A nanobody against a Legionella phage-related protein

A tryptophan, followed directly by a proline, sits in a loop of this Legionella phage-related protein, at a site that also includes strand aromatics and several lysines. All structures and binding effects here are computed, not measured, and may be mistaken.

Target: MYLRKILTAVFYRKPNGIEPVRAWLKLLSKSDKKIIGEDIREVEYHWPIGMPKVKYLDKKLWEVRSDVTENKTARIFFTTDKNNMILLHGLFKKSRKTPPKDLEIAHERKDNALKSGGG

Starting nanobody, numbered sequentially: EVQLQASGGGLVQAGGSLRLSCAASGSINDFTWWAWYRQSPGKERELVAKSNGESTYYADSVKGRFTISNDAAKNTVDLQMNSLKPEDTAVYYCNALIYRKDGDDGTQYNVWGQGTQVTVSS

Predicted complex (target, then binder):
């Protein structure tokens, strides 16, 4: 049986054309990128999903969590718009709570993405 | 607390139609995911359809015959079931995935309605 995507992951793009999550992923090892990519694919095919893979934060903001190599945890913030999973911001875990600055960045990009896309 | 109330089940002849309805008591987000599941005797519960009002997914066995629709203003989700077959006989359950901000972080939990029986006779 062929599985069909529920969402398609896309990169948020700044007005200057930079896609922050794409740029961040390019800095990572091939192993870490593969693990993150597999987790993003799980969200694409099985959305909606929750803990431990995906945490809801607030106001259409979620994060997907990936346990990558060297005992690191990647956090990628995303929102959804129609069939798109818009990847907003990525970082490695620094504390159990999301740092306020990273959360602010994620919400700002979310609001920009949803307003520009007609919602 | 959010509670779900499902209704609309019954006995119908093959080829007939039924409309199931599920209402939520309480405030929920307009991006909440609703789902209908069903369970036949001796079988595991299976997803029939899910939707958040913008995106919709159907099990292959019901695609083209069933339509899920939700009304965020009324806090309801319906399942229109057409061209019913004996294989559709099951208890149908509605489900909502609720998102809430609770303190510093969000939480999410599934809410289930009581089942409603659908019986399709030959």
């Amino acid at each position: 049986m062929y599985l069909r995507k529920i969402l398609t992951a896309v990169f948020y793009r700044k007005p200057n054309g930079i896609e922050p999550v794409r740029a961040w992923l390019k800095l990572l090892s091939k192993s870490d990128k593969k693990i993150i990519g597999e987790d993003i694919r799980e969200v694409e095919y099985h959305w909606p999903i929750g803990m431990p893979k995906v945490k809801y934060l607030d106001k259409k903001l979620w994060e997907v969590r990936s346990d990558v190599t060297e005992n690191k945890t990647a956090r990628i913030f995303f929102t959804t718009d129609k069939n798109n999973m818009i990847l907003l911001h990525g970082l490695f875990k620094k504390s159990r709570k999301t740092p306020p600055k990273d959360l602010e960045i994620a919400h700002e990009r979310k609001d920009n993405a949803l307003k520009s896309g007609g919602g | 607390e959010v509670q779900l109330q499902a209704s609309g089940g019954g006995l119908v002849q093959a080829g007939g139609s039924l409309r199931l309805s599920c209402a939520a008591s309480g405030s929920i987000n307009d991006f909440t995911w609703w789902a209908w599941y069903r369970q036949s005797p001796g079988k595991e519960r299976e997803l029939v359809a899910k939707s958040n009002g913008e995106s919709t997914y159907y099990a292959d066995s019901v695609k083209g015959r069933f339509t899920i629709s939700n009304d965020a203003a009324k806090n309801t989700v319906d399942l229109q079931m057409n061209s019913l077959k004996p294989e559709d006989t099951a208890v149908y359950y509605c489900n909502a995935l609720i998102y809430r901000k609770d303190g510093d972080d969000g939480t999410q939990y599934n809410v289930w309605g009581q089942g409603t029986q659908v019986t399709v006779s030959s």

The first variant is T56L+Y99F. Binder T56 has no steady contact, while Y99, in CDR3, rests on target Y56 and W62. The pair leaves an equally good predicted binder and is not kept. F99 adds target P48, I49 and G50, but binder F31 loses target K60 and W62, perhaps offsetting that.

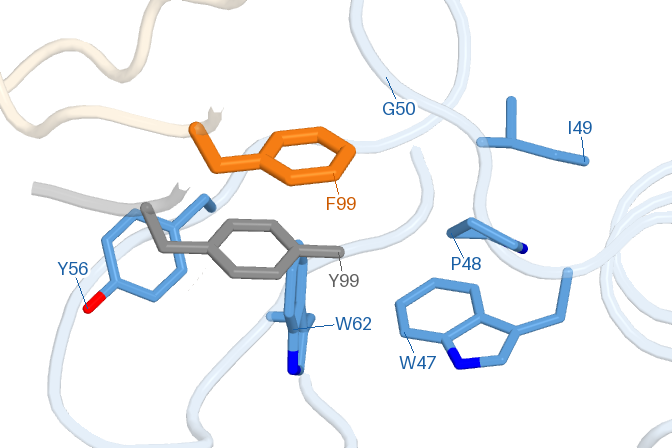
Y99F near target P48, Y56 and W62, with the old side chain gray, the new orange and the target blue. Each close-up shows one of several predicted models, with close polar atoms joined by dashes; a bond that most other predictions lack is treated as absent in the text.

E54D+T56L+G103D alters two idle positions and CDR2's E54, which hydrogen-bonds to the target K82 backbone near the like-charged D81. It renders the binder far less potent in prediction. No reliable pose emerges, so the cause is unclear.

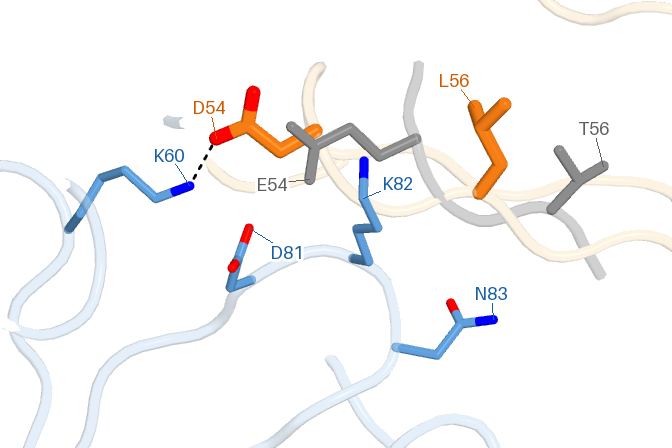
E54D and T56L beside target D81, K82 and N83.

F31P+E54D+Y99L+T107S changes E54, Y99, T107, which grazes target Y56, and CDR1's F31, which lies against target Y56, K60 and W62. Predicted affinity drops steeply. The placement is uncertain; removing two aromatic rings from one patch may be responsible.

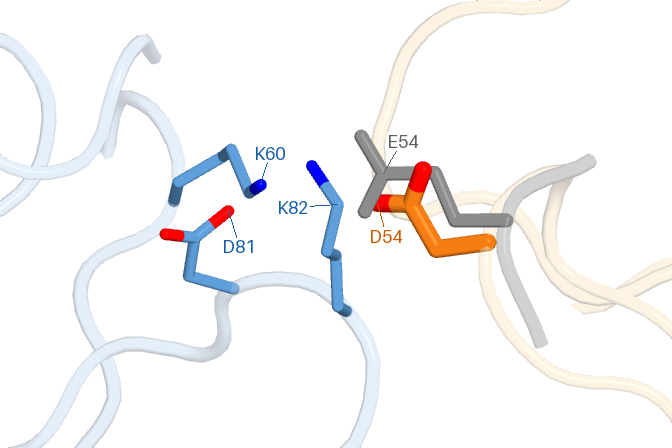
E54D, laid onto the earlier pose, near target K60, D81 and K82.

W33F+S55F replaces CDR1's W33, against target W47 and P48, and CDR2's S55, hydrogen-bonded to target K82 and N83. Its affinity is estimated to be higher, and it becomes the best design so far. The pose shifts: F33 meets target P48 and I49, and F55 covers target I6, L7 and W47. Burying that hydrophobic patch plausibly outweighs the serine's bonds, though neither mutation is tested alone.

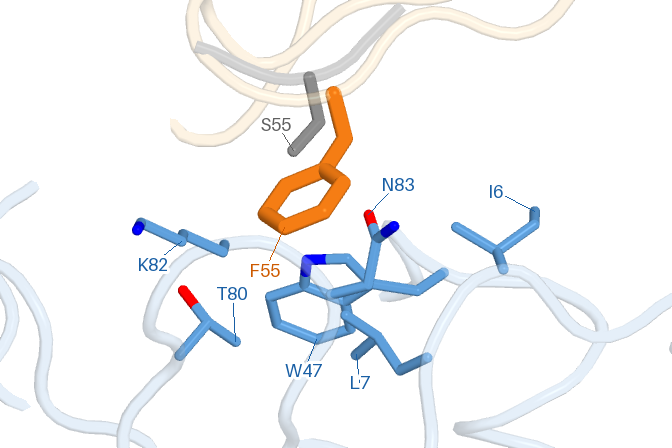
S55F by target I6, L7 and W47, with the old binder laid onto the new pose.

In E54D+Y99F+R100Y, the outgoing E54 now pairs with target K60, Y99 touches target Y56, and R100 has no partner. The set leaves a stronger predicted binder and is carried forward. In another shift of pose, F99 spreads over target P48, I49, G50, Y56 and W62, D54 engages target K82, and Y100 brushes target Y56. Broader nonpolar packing may explain it.

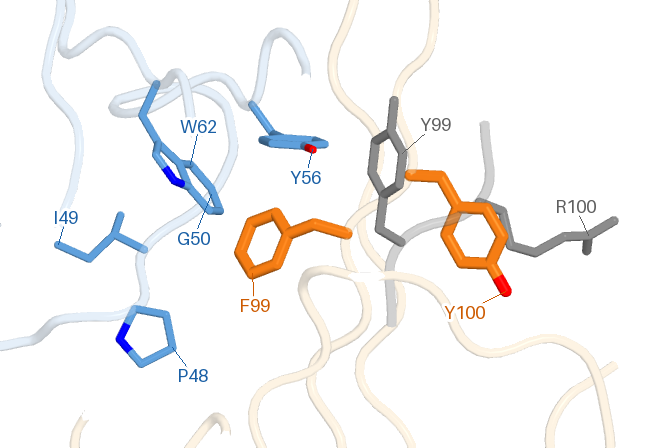
Y99F and R100Y near target I49, Y56 and W62, with the old binder laid onto the new pose.

F33W+F55S+G103D+G106N replaces F33, on target W47, P48 and W62, F55, on target I6, W47 and K82, and two CDR3 glycines skimming target K55. It renders the binder much less potent by prediction. No dependable pose remains, consistent with undoing the phenylalanine pair, although the glycines could matter too.

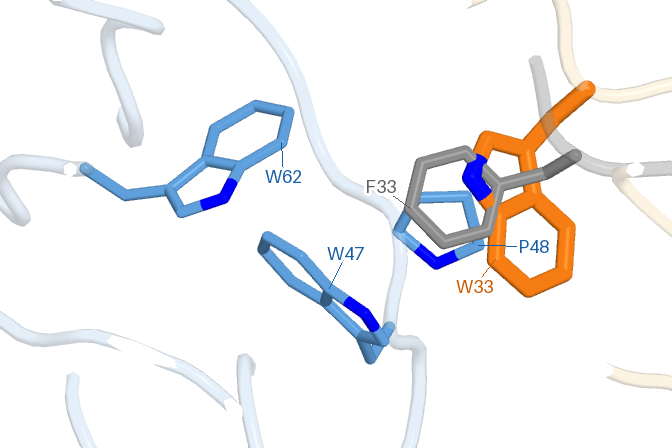
F33W beside target W47, P48 and W62.

F31E+N52D+G103D acts on F31, against target Y56, K60 and W62, the uninvolved N52, and G103, at the edge of target K55. Computed affinity rises, making this the best design so far. E31 keeps both aromatic contacts and bonds to the target K60 backbone, the D103 backbone bonds to target K55, and binder D54 gains a salt bridge to target K60. Added acids probably suit these lysine-rich surroundings.

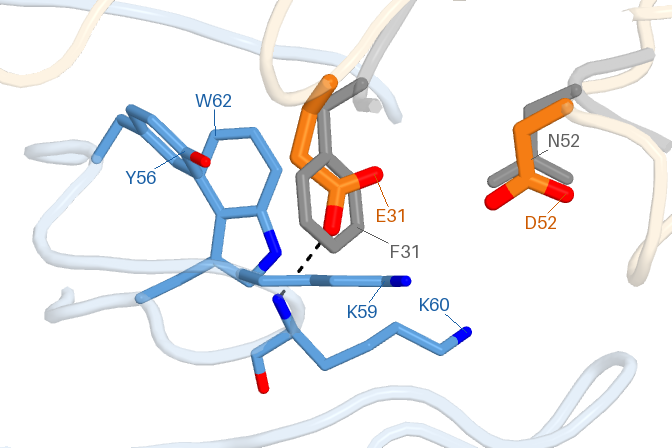
F31E and N52D near target Y56, K60 and W62.

T56L+Y57V+L97I involves T56, whose backbone now bonds to target N83, CDR2's Y57, lying on target R4 and I6, and CDR3's L97, on target P48. Estimated affinity is far below that of the best design so far. L56 loses its bond, I97 only grazes target P48, and V57 retains only target I6, apparently too short to cover the arginine.

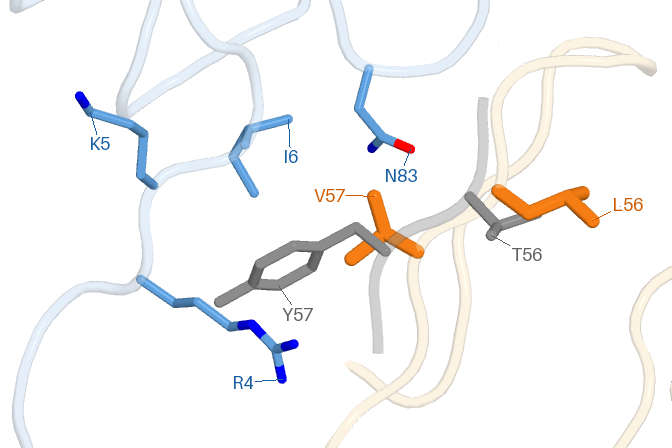
Y57V and T56L near target R4, I6 and N83.

D54S+L97K+K101R changes L97 and two salt-bridging residues: D54, paired with target K60 and K82, and CDR3's K101, paired with target D58. It leaves a weaker predicted binder. S54 keeps only the bond to the target K82 backbone, R101 turns to target L57, and K97 hardly reaches target P48. The lost charge pairs are a likely cost.

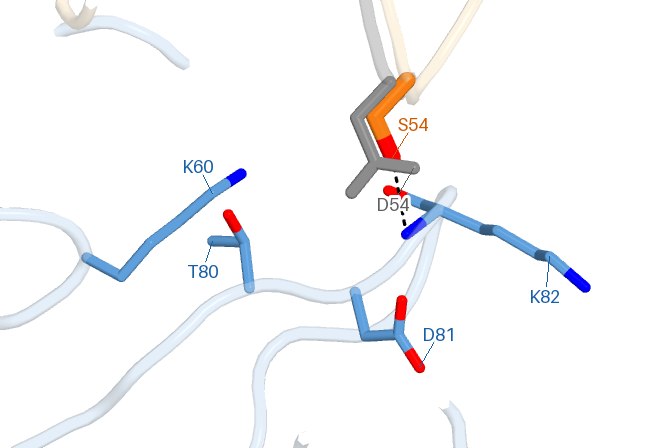
D54S among target K60, D81 and K82.

E31V+Y58N+K101E alters E31, on target Y56, K60 and W62, Y58, whose backbone bonds to target R4, and K101 again. The model renders this binder far less potent. It finds no convincing pose, though an acid facing target D58 would be expected to repel.

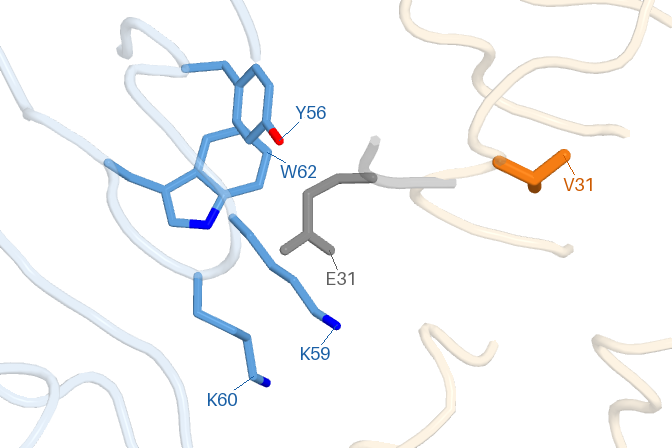
E31V, laid onto the earlier pose, near target Y56, K60 and W62.

W34M+Y57V pairs CDR1's W34, which has no steady target contact, with Y57, on target R4 and I6. Predicted affinity goes down. V57 again gives up target R4, supporting a role for the ring, though M34 might disturb the nanobody internally.

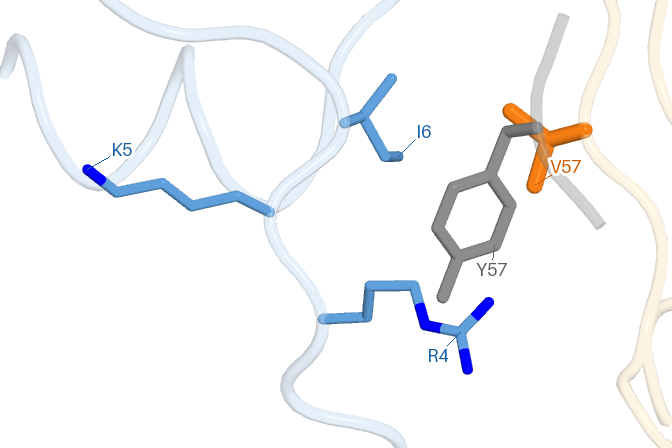
Y57V beside target R4 and I6.

A59P+F99Y changes CDR2's A59, just touching target R4, and F99, seated on target I49, G50, Y56 and W62. Its estimated affinity is much lower. P59 makes no contact. Y99 keeps its packing and bonds to the target G50 backbone, but binder Q108 loses its bond to the target M51 backbone. The hydroxyl may unsettle that neighbor, or proline may strain CDR2.

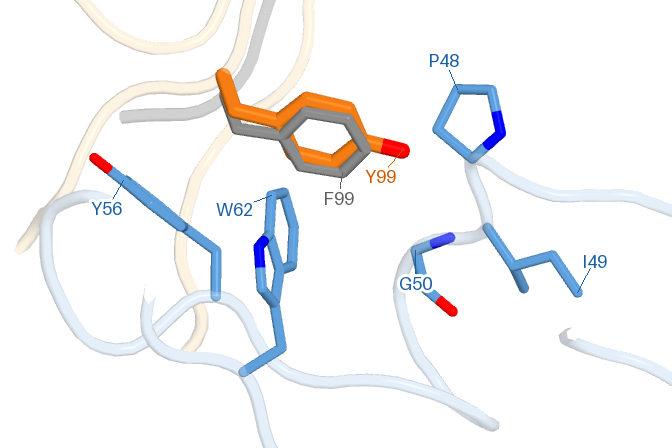
F99Y among target I49, G50, Y56 and W62.

E31F+F33W+F55S+G106N replaces the contact-free G106 and reverts three residues that together span target I6, W47, P48, Y56 and W62. It leaves a far weaker predicted binder. As before with W33, S55 and N106 together, no credible pose survives, and their shares cannot be separated.

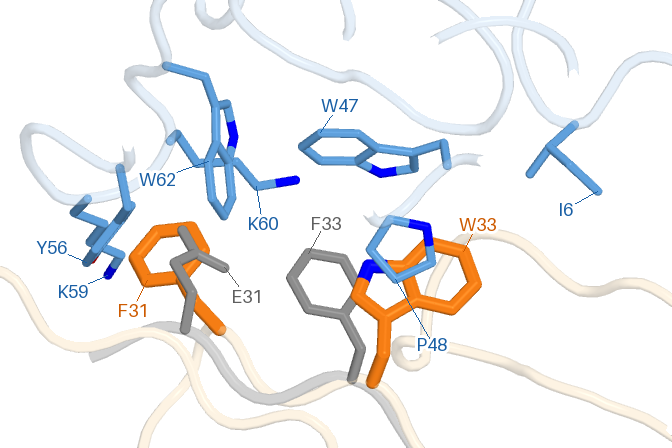
E31F and F33W near target W47, P48, Y56 and W62.

E31N+F99Y+D105S+Y109E changes E31 and F99, both on target Y56 and W62, CDR3's D105, touching target M51 and paired with target R65, and the idle Y109. It renders the binder less potent in the model. N31 holds only target Y56, while S105 and E109 touch nothing steadily. Y99 again bonds to target G50 as binder Q108 releases target M51, so several losses probably add up.

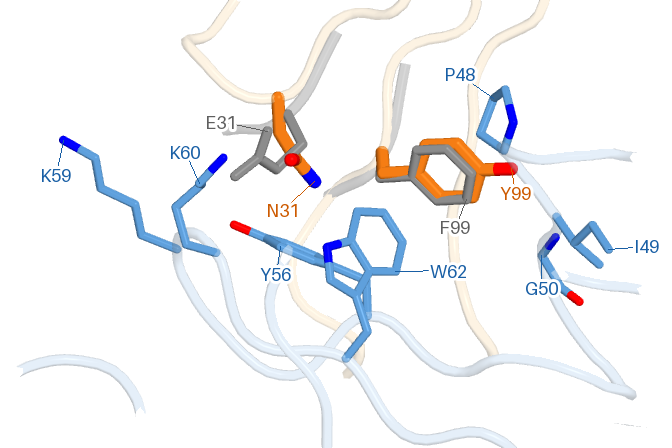
F99Y and E31N near target G50, Y56 and W62.

D30Y+F99N+Y100H+D105E alters D105 and three residues that meet target Y56: D30, F99 and, faintly, Y100. Computed affinity falls sharply. No pose can be trusted, but a small polar asparagine would be a poor substitute for the central ring.

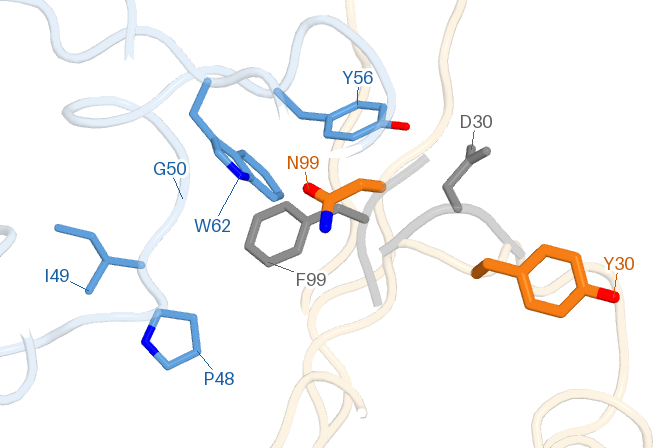
F99N and D30Y near target I49, Y56 and W62.

F99Y+D104F+D105E revisits F99 and D105 and changes D104, whose backbone bonds to target K55. Affinity is estimated to be far lower. E105 preserves the aspartate's contacts, F104 has none, and Y99 bonds to the target I49 and G50 backbone. Binder Q108 once more loses target M51, suggesting the hydroxyl's bonds come at a price.

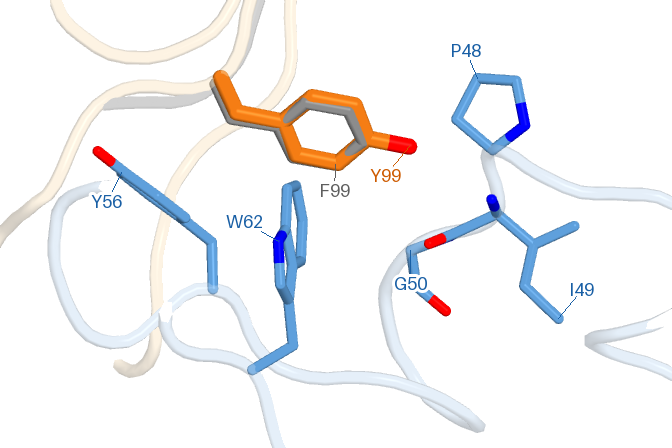
F99Y beside target I49, G50 and Y56.

Y57F+L97Y+D102W changes Y57, on target R4 and I6, L97, on target P48, and D102, glancing off target K55. It leaves a much weaker predicted binder. Without a settled pose, crowding by the larger CDR3 side chains is only a guess.

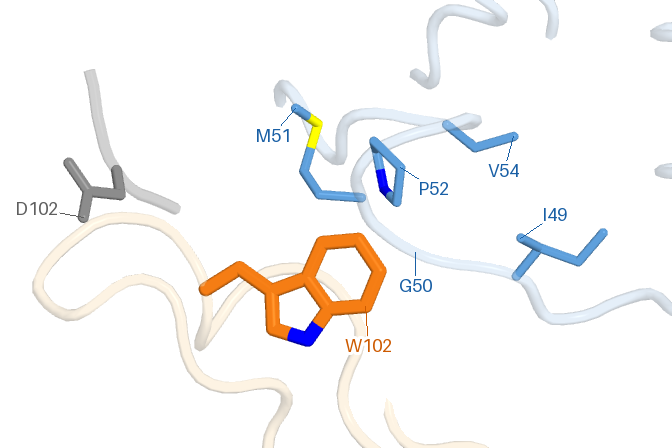
D102W, laid onto the earlier pose, near target I49, G50 and M51.

K50R+T56L+L97I+Y109E changes CDR2's K50, which touches target I6 and bonds to the target W47 backbone, along with T56, backbone-bonded to target N83, L97, on target P48, and the idle Y109. It renders the binder more potent in prediction and is kept. R50 and binder F99 now lie against target P48, which I97 only skims; L56 keeps its bond, and binder F55 reaches target L7. Better nonpolar coverage may help, though the contacts single out no mutation. L56 and I97 are tolerated here, casting more suspicion on Y57V earlier.

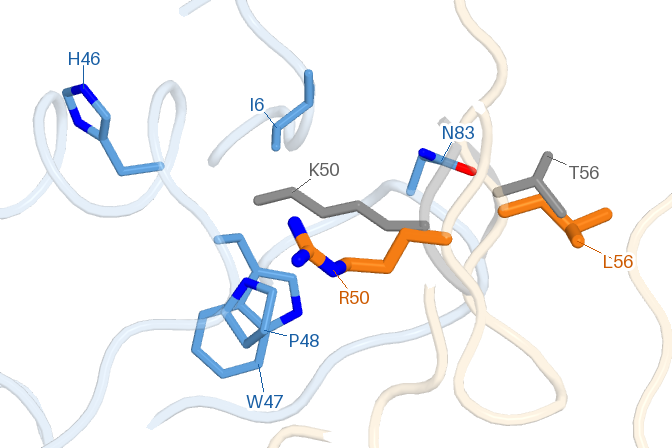
K50R and T56L near target W47, P48 and N83.

This design is the best overall, with a confidently modelled interface and predicted binding far stronger than the start: EVQLQASGGGLVQAGGSLRLSCAASGSINDETFWAWYRQSPGKERELVARSDGDFLYYADSVKGRFTISNDAAKNTVDLQMNSLKPEDTAVYYCNAIIFYKDDDDGTQENVWGQGTQVTVSS

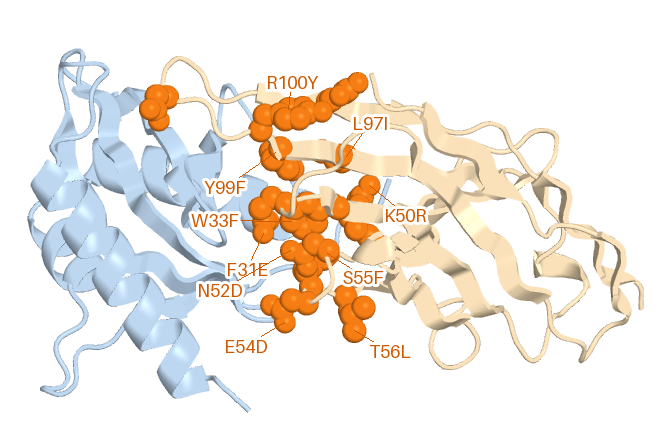
The final complex, target pale blue and binder pale orange, with changed side chains as orange spheres.

The predictions favor an aromatic core: binder F33 on target W47, P48 and W62, F55 on target I6, L7 and W47, F99 between the target's P48–G50 loop and Y56, and Y57 over target R4 and I6. Around it they favor complementary charge, with binder D54 near target K60 and K82, K101 opposite target D58, and acids at binder 31 and 103, along with binder Q108 bonded to the target M51 backbone. They disfavor shrinking binder 57, replacing F99 even with tyrosine, restoring W33 and S55 together, and removing the charge pairs at binder 54 and 101. Because mutations always came in groups, each preference remains an inference.